The target is a rhodanese domain-containing protein from mosquitoes (Culicidae). The site combined helices and loops, with small hydrophobic patches set among charged side chains, and a 63-residue minibinder met it with two helices.

Target sequence: MSIATYEEVLDLPNHPEKLLIDVRGVDEVASTGAIPTAINIPLPTVERALQLPADEFKAKYGRDKPTPETEVIFSCKLGGRAQTATNTALGLGFTNAKNYKGSWTEWAAKQGK

Starting binder: SNEELRELLEEALEGIEEMIRHYNRVLREGDVSPERAARIDRILIRQDRWYARIEERIHELLQ

Structure prediction before any mutation:
Amino acid sequence: MSIATYEEVLDLPNHPEKLLIDVRGVDEVASTGAIPTAINIPLPTVERALQLPADEFKAKYGRDKPTPETEVIFSCKLGGRAQTATNTALGLGFTNAKNYKGSWTEWAAKQGK
Amino acid sequence: SNEELRELLEEALEGIEEMIRHYNRVLREGDVSPERAARIDRILIRQDRWYARIEERIHELLQ
């Protein structure tokens, strides 16, 4: 089980091959804003989203559907939902799934928010 | 006690996770009408809201 660090997440704009998924509720993200590059897929939807055909995923989320090898990083508010999403992705065969455990709370603190 | 409350809240999170897994299975495998799928999605949104609130309370108890 792999943990993504703040520094790895900070560097994501330089890594378009990686995918950051914020699993908070839509209202949570609307309220706080999002980490740069993140797409928002609320936790209850993650499993079904990762099983969508690639064209439907792209149409819905604006990013290419991750492959099994894609480094997919999950975040939430405090790390718990992101761990659940990471476990879900691993069970679906996304072997490079990671949890940004510090999540929004750490991101906001380090960004001075 | 705060330790007993934290344990109860963690058990509640486990229950919410099981419910999310259950309904995802129903939506994936079931022949679910659009109306029933919409009701299930609304249930899941509400449960996710409770997850977030409960996780925040657990975090407060650990500080």

Nothing was measured in a lab: every structure and outcome here is a computational prediction.

At the start, binder helix 1 lay against target L43, P44, E47, R48 and T84. Helix 2 shared target P44 and R48 and reached across to K77, L78 and R81. Each mutant was built on the template, meaning the best design so far, and all mutations were in the binder.

## Mutant 1

I to V at position 20 and E to D at position 55 greatly weakened predicted binding. Binder I20 had rested on target L43 and P44, while binder E55 had touched target L78 and hydrogen-bonded to the G80 backbone. Each replacement was one carbon smaller and may have lacked reach, but there was no reliable pose to inspect.

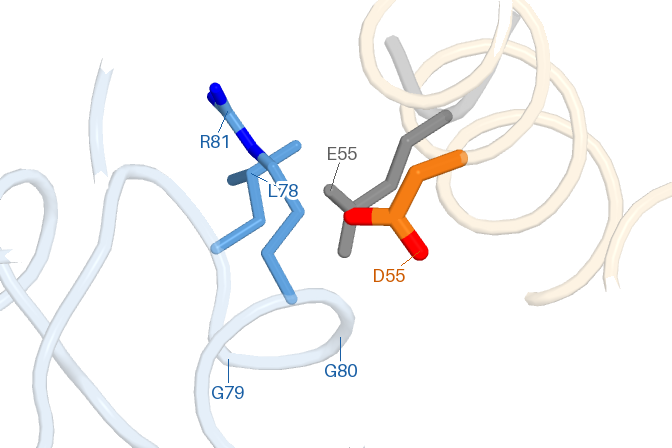
E to D at position 55 near target L78, G80 and R81, with the old side chain gray, the new one orange and target residues blue. Throughout, dashed lines are the polar contacts of just the one model drawn; only those that persist from model to model count as bonds in the text.

## Mutant 2

E to L at position 17 with I to V at position 20 made predicted binding much weaker. Leucine could not replace the hydrogen bond from binder E17 to target T84, and the binder found no dependable placement. The recurring valine was a suspect, although it was not tested alone.

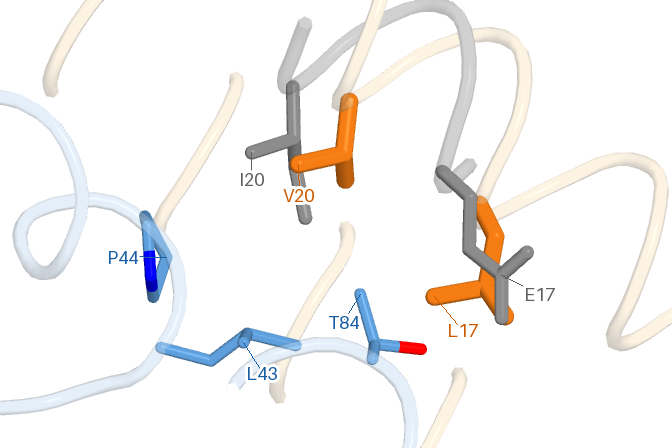
E to L at position 17 and I to V at position 20, near target L43, P44 and T84.

## Mutant 3

Putting I to F at position 20 and N to K at position 24 into the template sharply loosened its modelled grip. Binder N24 had hydrogen-bonded to target R48 and the P44 backbone. Lysine might have been repelled by that arginine, or phenylalanine might have been too bulky, but the pose was too uncertain to tell.

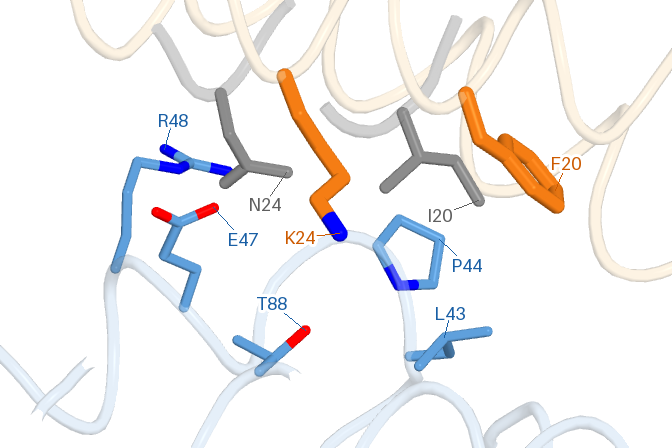
N to K at position 24 and I to F at position 20, near target L43, P44, E47 and R48.

## Mutant 4

L to Y at position 44 plus A to Q at position 52 gave a large loss in predicted affinity. Binder L44 had sat on target P44, and binder A52 had grazed target E28 and R81. No credible complex emerged, perhaps because the larger, more polar side chains fitted poorly.

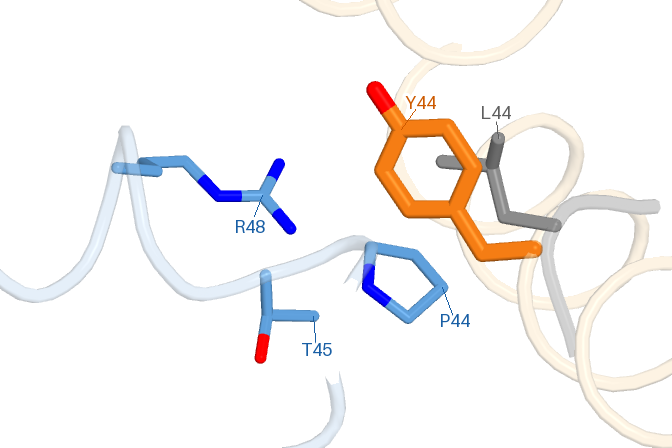
L to Y at position 44, near target P44, T45 and R48.

## Mutant 5

E to Y at position 17 and H to F at position 59 weakened predicted binding. Binder Y17 leaned on target L43 and T84, with a hydrogen bond to T88 replacing the glutamate's bond to T84. Binder F59 kept the contact with target L78, and binder Y51 gained contacts too. These changes did not explain the decline.

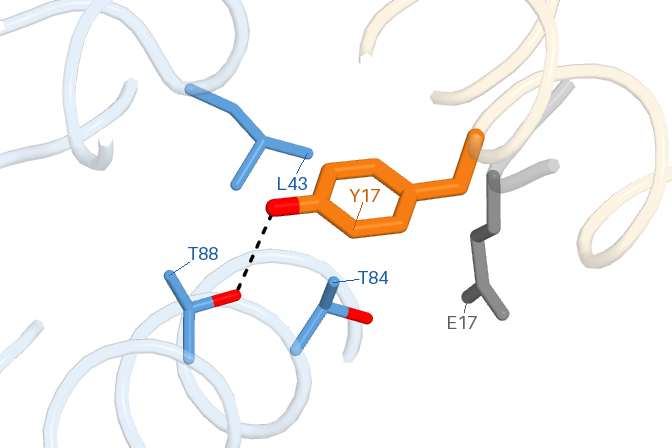
E to Y at position 17, near target L43, T84 and T88.

## Mutant 6

D to A at position 48 with A to L at position 52 made little difference to predicted binding. Removing binder D48 cost a salt bridge to target R81 but also took a negative charge away from target E28. Binder L52 settled against target K77 and R81, while binder D41 lost its bridge to target R48. Gains and losses may have cancelled, and the template was kept.

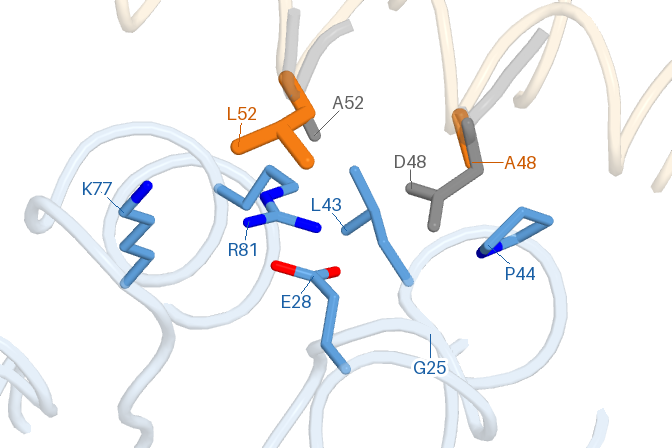
D to A at position 48 and A to L at position 52, near target E28, P44, K77 and R81.

## Mutant 7

Adding D to M at position 48 and Y to D at position 51 greatly loosened the modelled grip. Both original residues had engaged target R81, the aspartate by charge and the tyrosine by packing. Losing both at once may be why the binder could not be placed reliably.

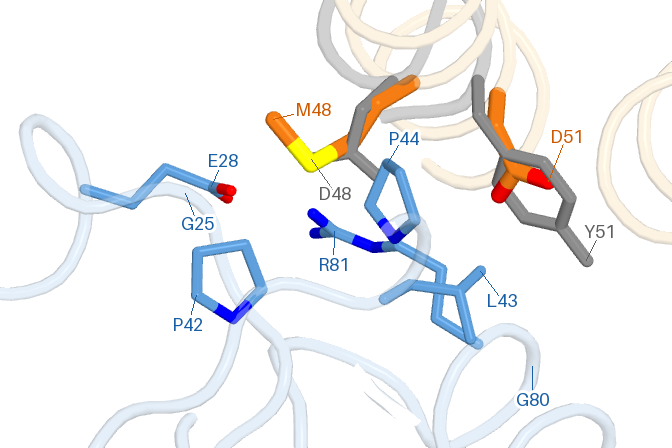
D to M at position 48 and Y to D at position 51, near target E28, P44 and R81.

## Mutant 8

I to E at position 20 plus L to I at position 27 brought a steep loss in predicted affinity. No trustworthy pose remained. A charge against hydrophobic target L43 and P44 was probably costly, though disturbing the contact between binder L27 and target R48 could also have mattered.

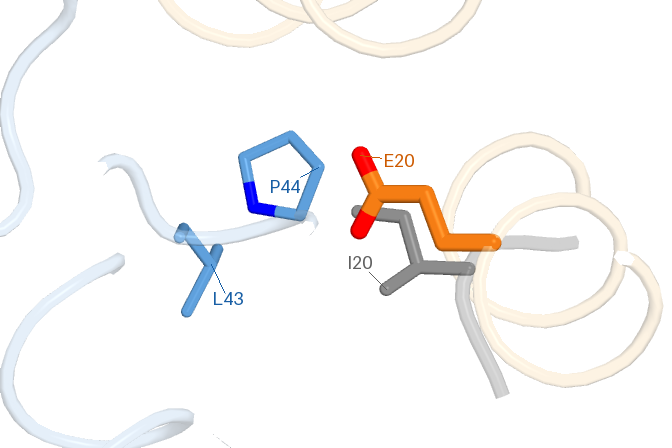
I to E at position 20, near target L43 and P44.

## Mutant 9

E to I at position 17 and H to Y at position 59 greatly strengthened predicted binding. Binder Y59 kept the histidine's contact with target L78 and also reached T105. Binder I17 only brushed target L43 and T84, giving up the glutamate's hydrogen bond. Elsewhere, binder A52 came against target E28, and binder N24 and E55 each lost a hydrogen bond.

The tyrosine's broader packing was a plausible cause, but the two mutations could not be separated. Both went into the new template.

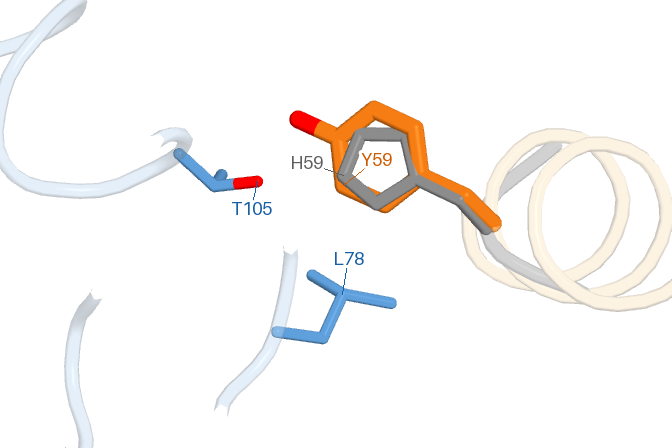
H to Y at position 59, near target L78 and T105, with the old binder overlaid on the new pose.

## Mutant 10

R to I at position 28 with A to V at position 52 made predicted binding weaker. Binder R28 had formed a salt bridge with target E47, whereas isoleucine merely lay against E47 and R48. Binder V52 only skimmed target E28, where alanine had packed. A new bridge from binder R25 to target E47 apparently did not compensate.

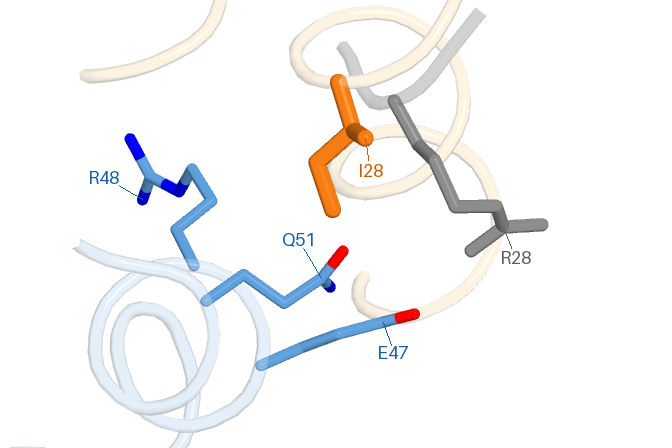
R to I at position 28, near target E47, R48 and Q51.

## Mutant 11

Introducing I to Y at position 20 and E to S at position 55 severely loosened the modelled grip. In this template, binder E55 lay along target K77 and L78 and formed a salt bridge with R81. Serine lacked that length and charge, and tyrosine may have crowded target P44. The resulting pose was unreliable.

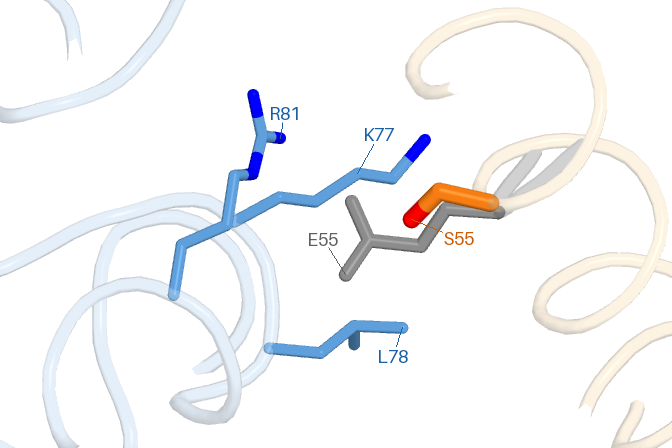
E to S at position 55, near target K77, L78 and R81, with the mutant overlaid on the earlier pose.

## Mutant 12

L to M at position 44 plus E to D at position 56 gave a gain in predicted affinity. The partners stayed the same: binder M44 rested on target P44, and binder D56 kept the salt bridge to target K77. Flexible methionine or the shorter acid may have fitted better, but the contacts did not reveal why. Both mutations were carried forward.

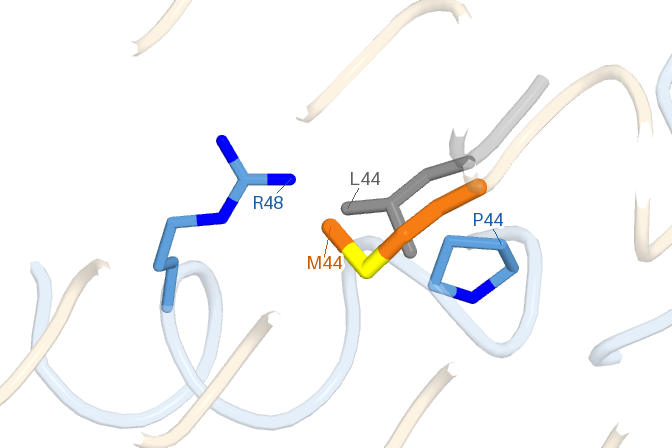
L to M at position 44, near target P44 and R48.

## Mutant 13

M to F at position 44 and E to W at position 55 greatly weakened predicted binding. Binder F44 still met target P44. Binder W55 covered target L78 and G80 but lost the R81 salt bridge and K77 contact, and binder Y59 came away from target T105. Aromatic bulk seemed a poor substitute for the charge pair.

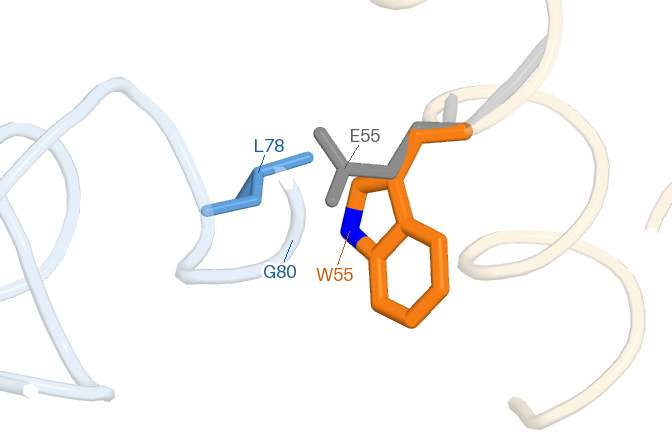
E to W at position 55, near target L78 and G80, with the old binder overlaid on the new pose.

## Mutant 14

M to L at position 44 with Y to H at position 51 made predicted binding much weaker. The new residues still touched target P44 and R81 respectively, but binder A52 left target E28 and binder E55 left target K77. The smaller ring may have shifted helix 2, although the return to leucine could have contributed.

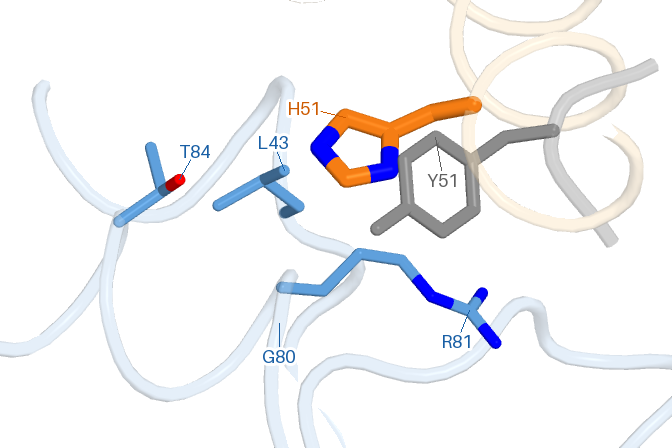
Y to H at position 51, near target L43, R81 and T84.

## Mutant 15

Grafting R to H at position 28 and D to E at position 56 onto the template loosened its modelled grip. Binder H28 lost the salt bridge to target E47 and only grazed Q51, while binder E56 still paired with target K77. As in mutant 10, the missing arginine was a likely but unproven cause.

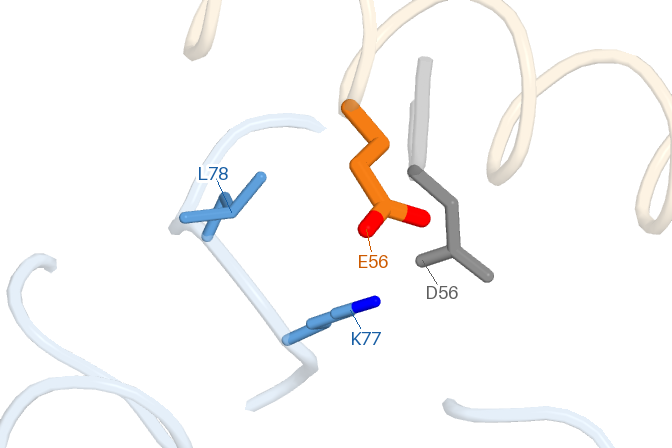
D to E at position 56, near target K77 and L78.

## Mutant 16

I to F at position 20 plus E to L at position 55 caused a large loss in predicted affinity. Binder F20 did fit against target L43 and P44, so a ring could be accommodated there. However, binder L55 held no lasting contact, and binder Y59 lost both target L78 and T105. This suggested that the end of helix 2 had disengaged.

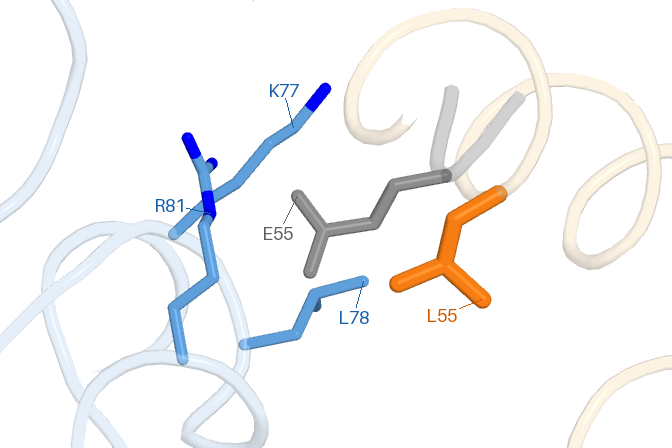
E to L at position 55, near target K77, L78 and R81.

## Mutant 17

D to E at position 41 and I to V at position 45 left predicted binding about as it was. The longer acid preserved the salt bridge to target R48. Binder V45 just brushed target P44, where isoleucine had made no steady contact. Neither mutation was kept.

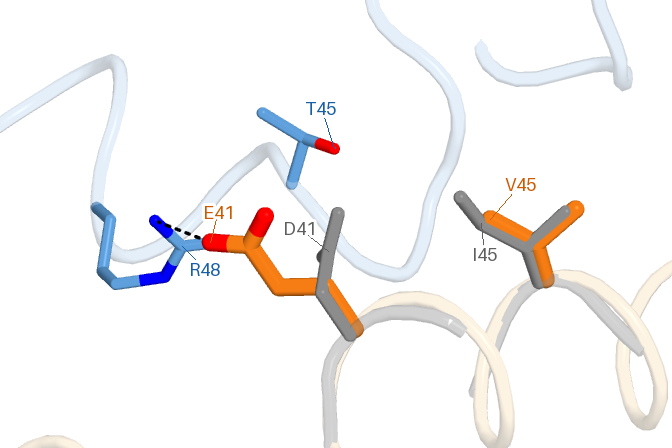
D to E at position 41 and I to V at position 45, near target T45 and R48.

## Mutant 18

E to K at position 55 with D to E at position 56 made predicted binding far weaker. No convincing pose was found. Lysine put a positive charge where glutamate had sat beside target K77 and R81, so repulsion was the likeliest explanation. Glutamate at binder position 56 had allowed docking in earlier designs.

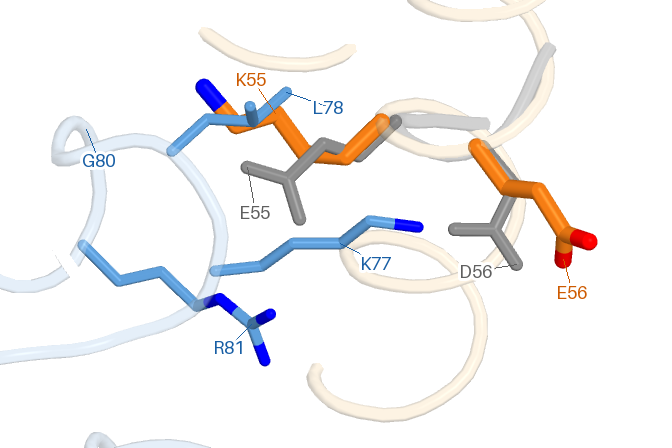
E to K at position 55 and D to E at position 56, overlaid on the earlier pose near target K77, L78 and R81.

## What the predictions favored

The best design was mutant 12, with far stronger predicted binding than the start and a confidently modelled interface. It carried E to I at position 17, L to M at position 44, E to D at position 56 and H to Y at position 59.

Final binder: SNEELRELLEEALEGIIEMIRHYNRVLREGDVSPERAARIDRIMIRQDRWYARIEDRIYELLQ

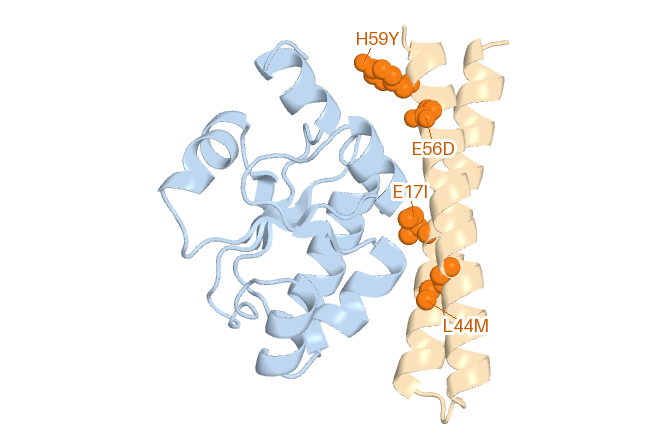
The final complex, with the target pale blue, the binder pale orange and side chains that differ from the start as orange spheres.

Because mutations came in pairs, preferences at single positions remained inferences. Around target P44, the predictions favored nonaromatic hydrophobic side chains, binder I20 and M44, alongside a hydrogen bond from binder N24 to the target backbone. Further along, they favored tyrosines: binder Y51 against target R81, and binder Y59 across target L78 and T105. Y59 arrived together with binder I17, which made little contact itself.

Complementary charges surrounded this packing. The predictions favored binder R28 opposite target E47, either acid at binder position 41 opposite target R48, binder D56 opposite target K77, and especially binder E55 opposite target R81. Binder L27 against target R48 and binder R49 paired with target D27 added further contacts, while binder D48 looked replaceable in at least one pairing.

The main things to avoid were replacements of binder I20, Y51 or E55 and aromatic rings at position 44. Every mutant containing one of these had much weaker predicted binding, even when the substitution looked conservative.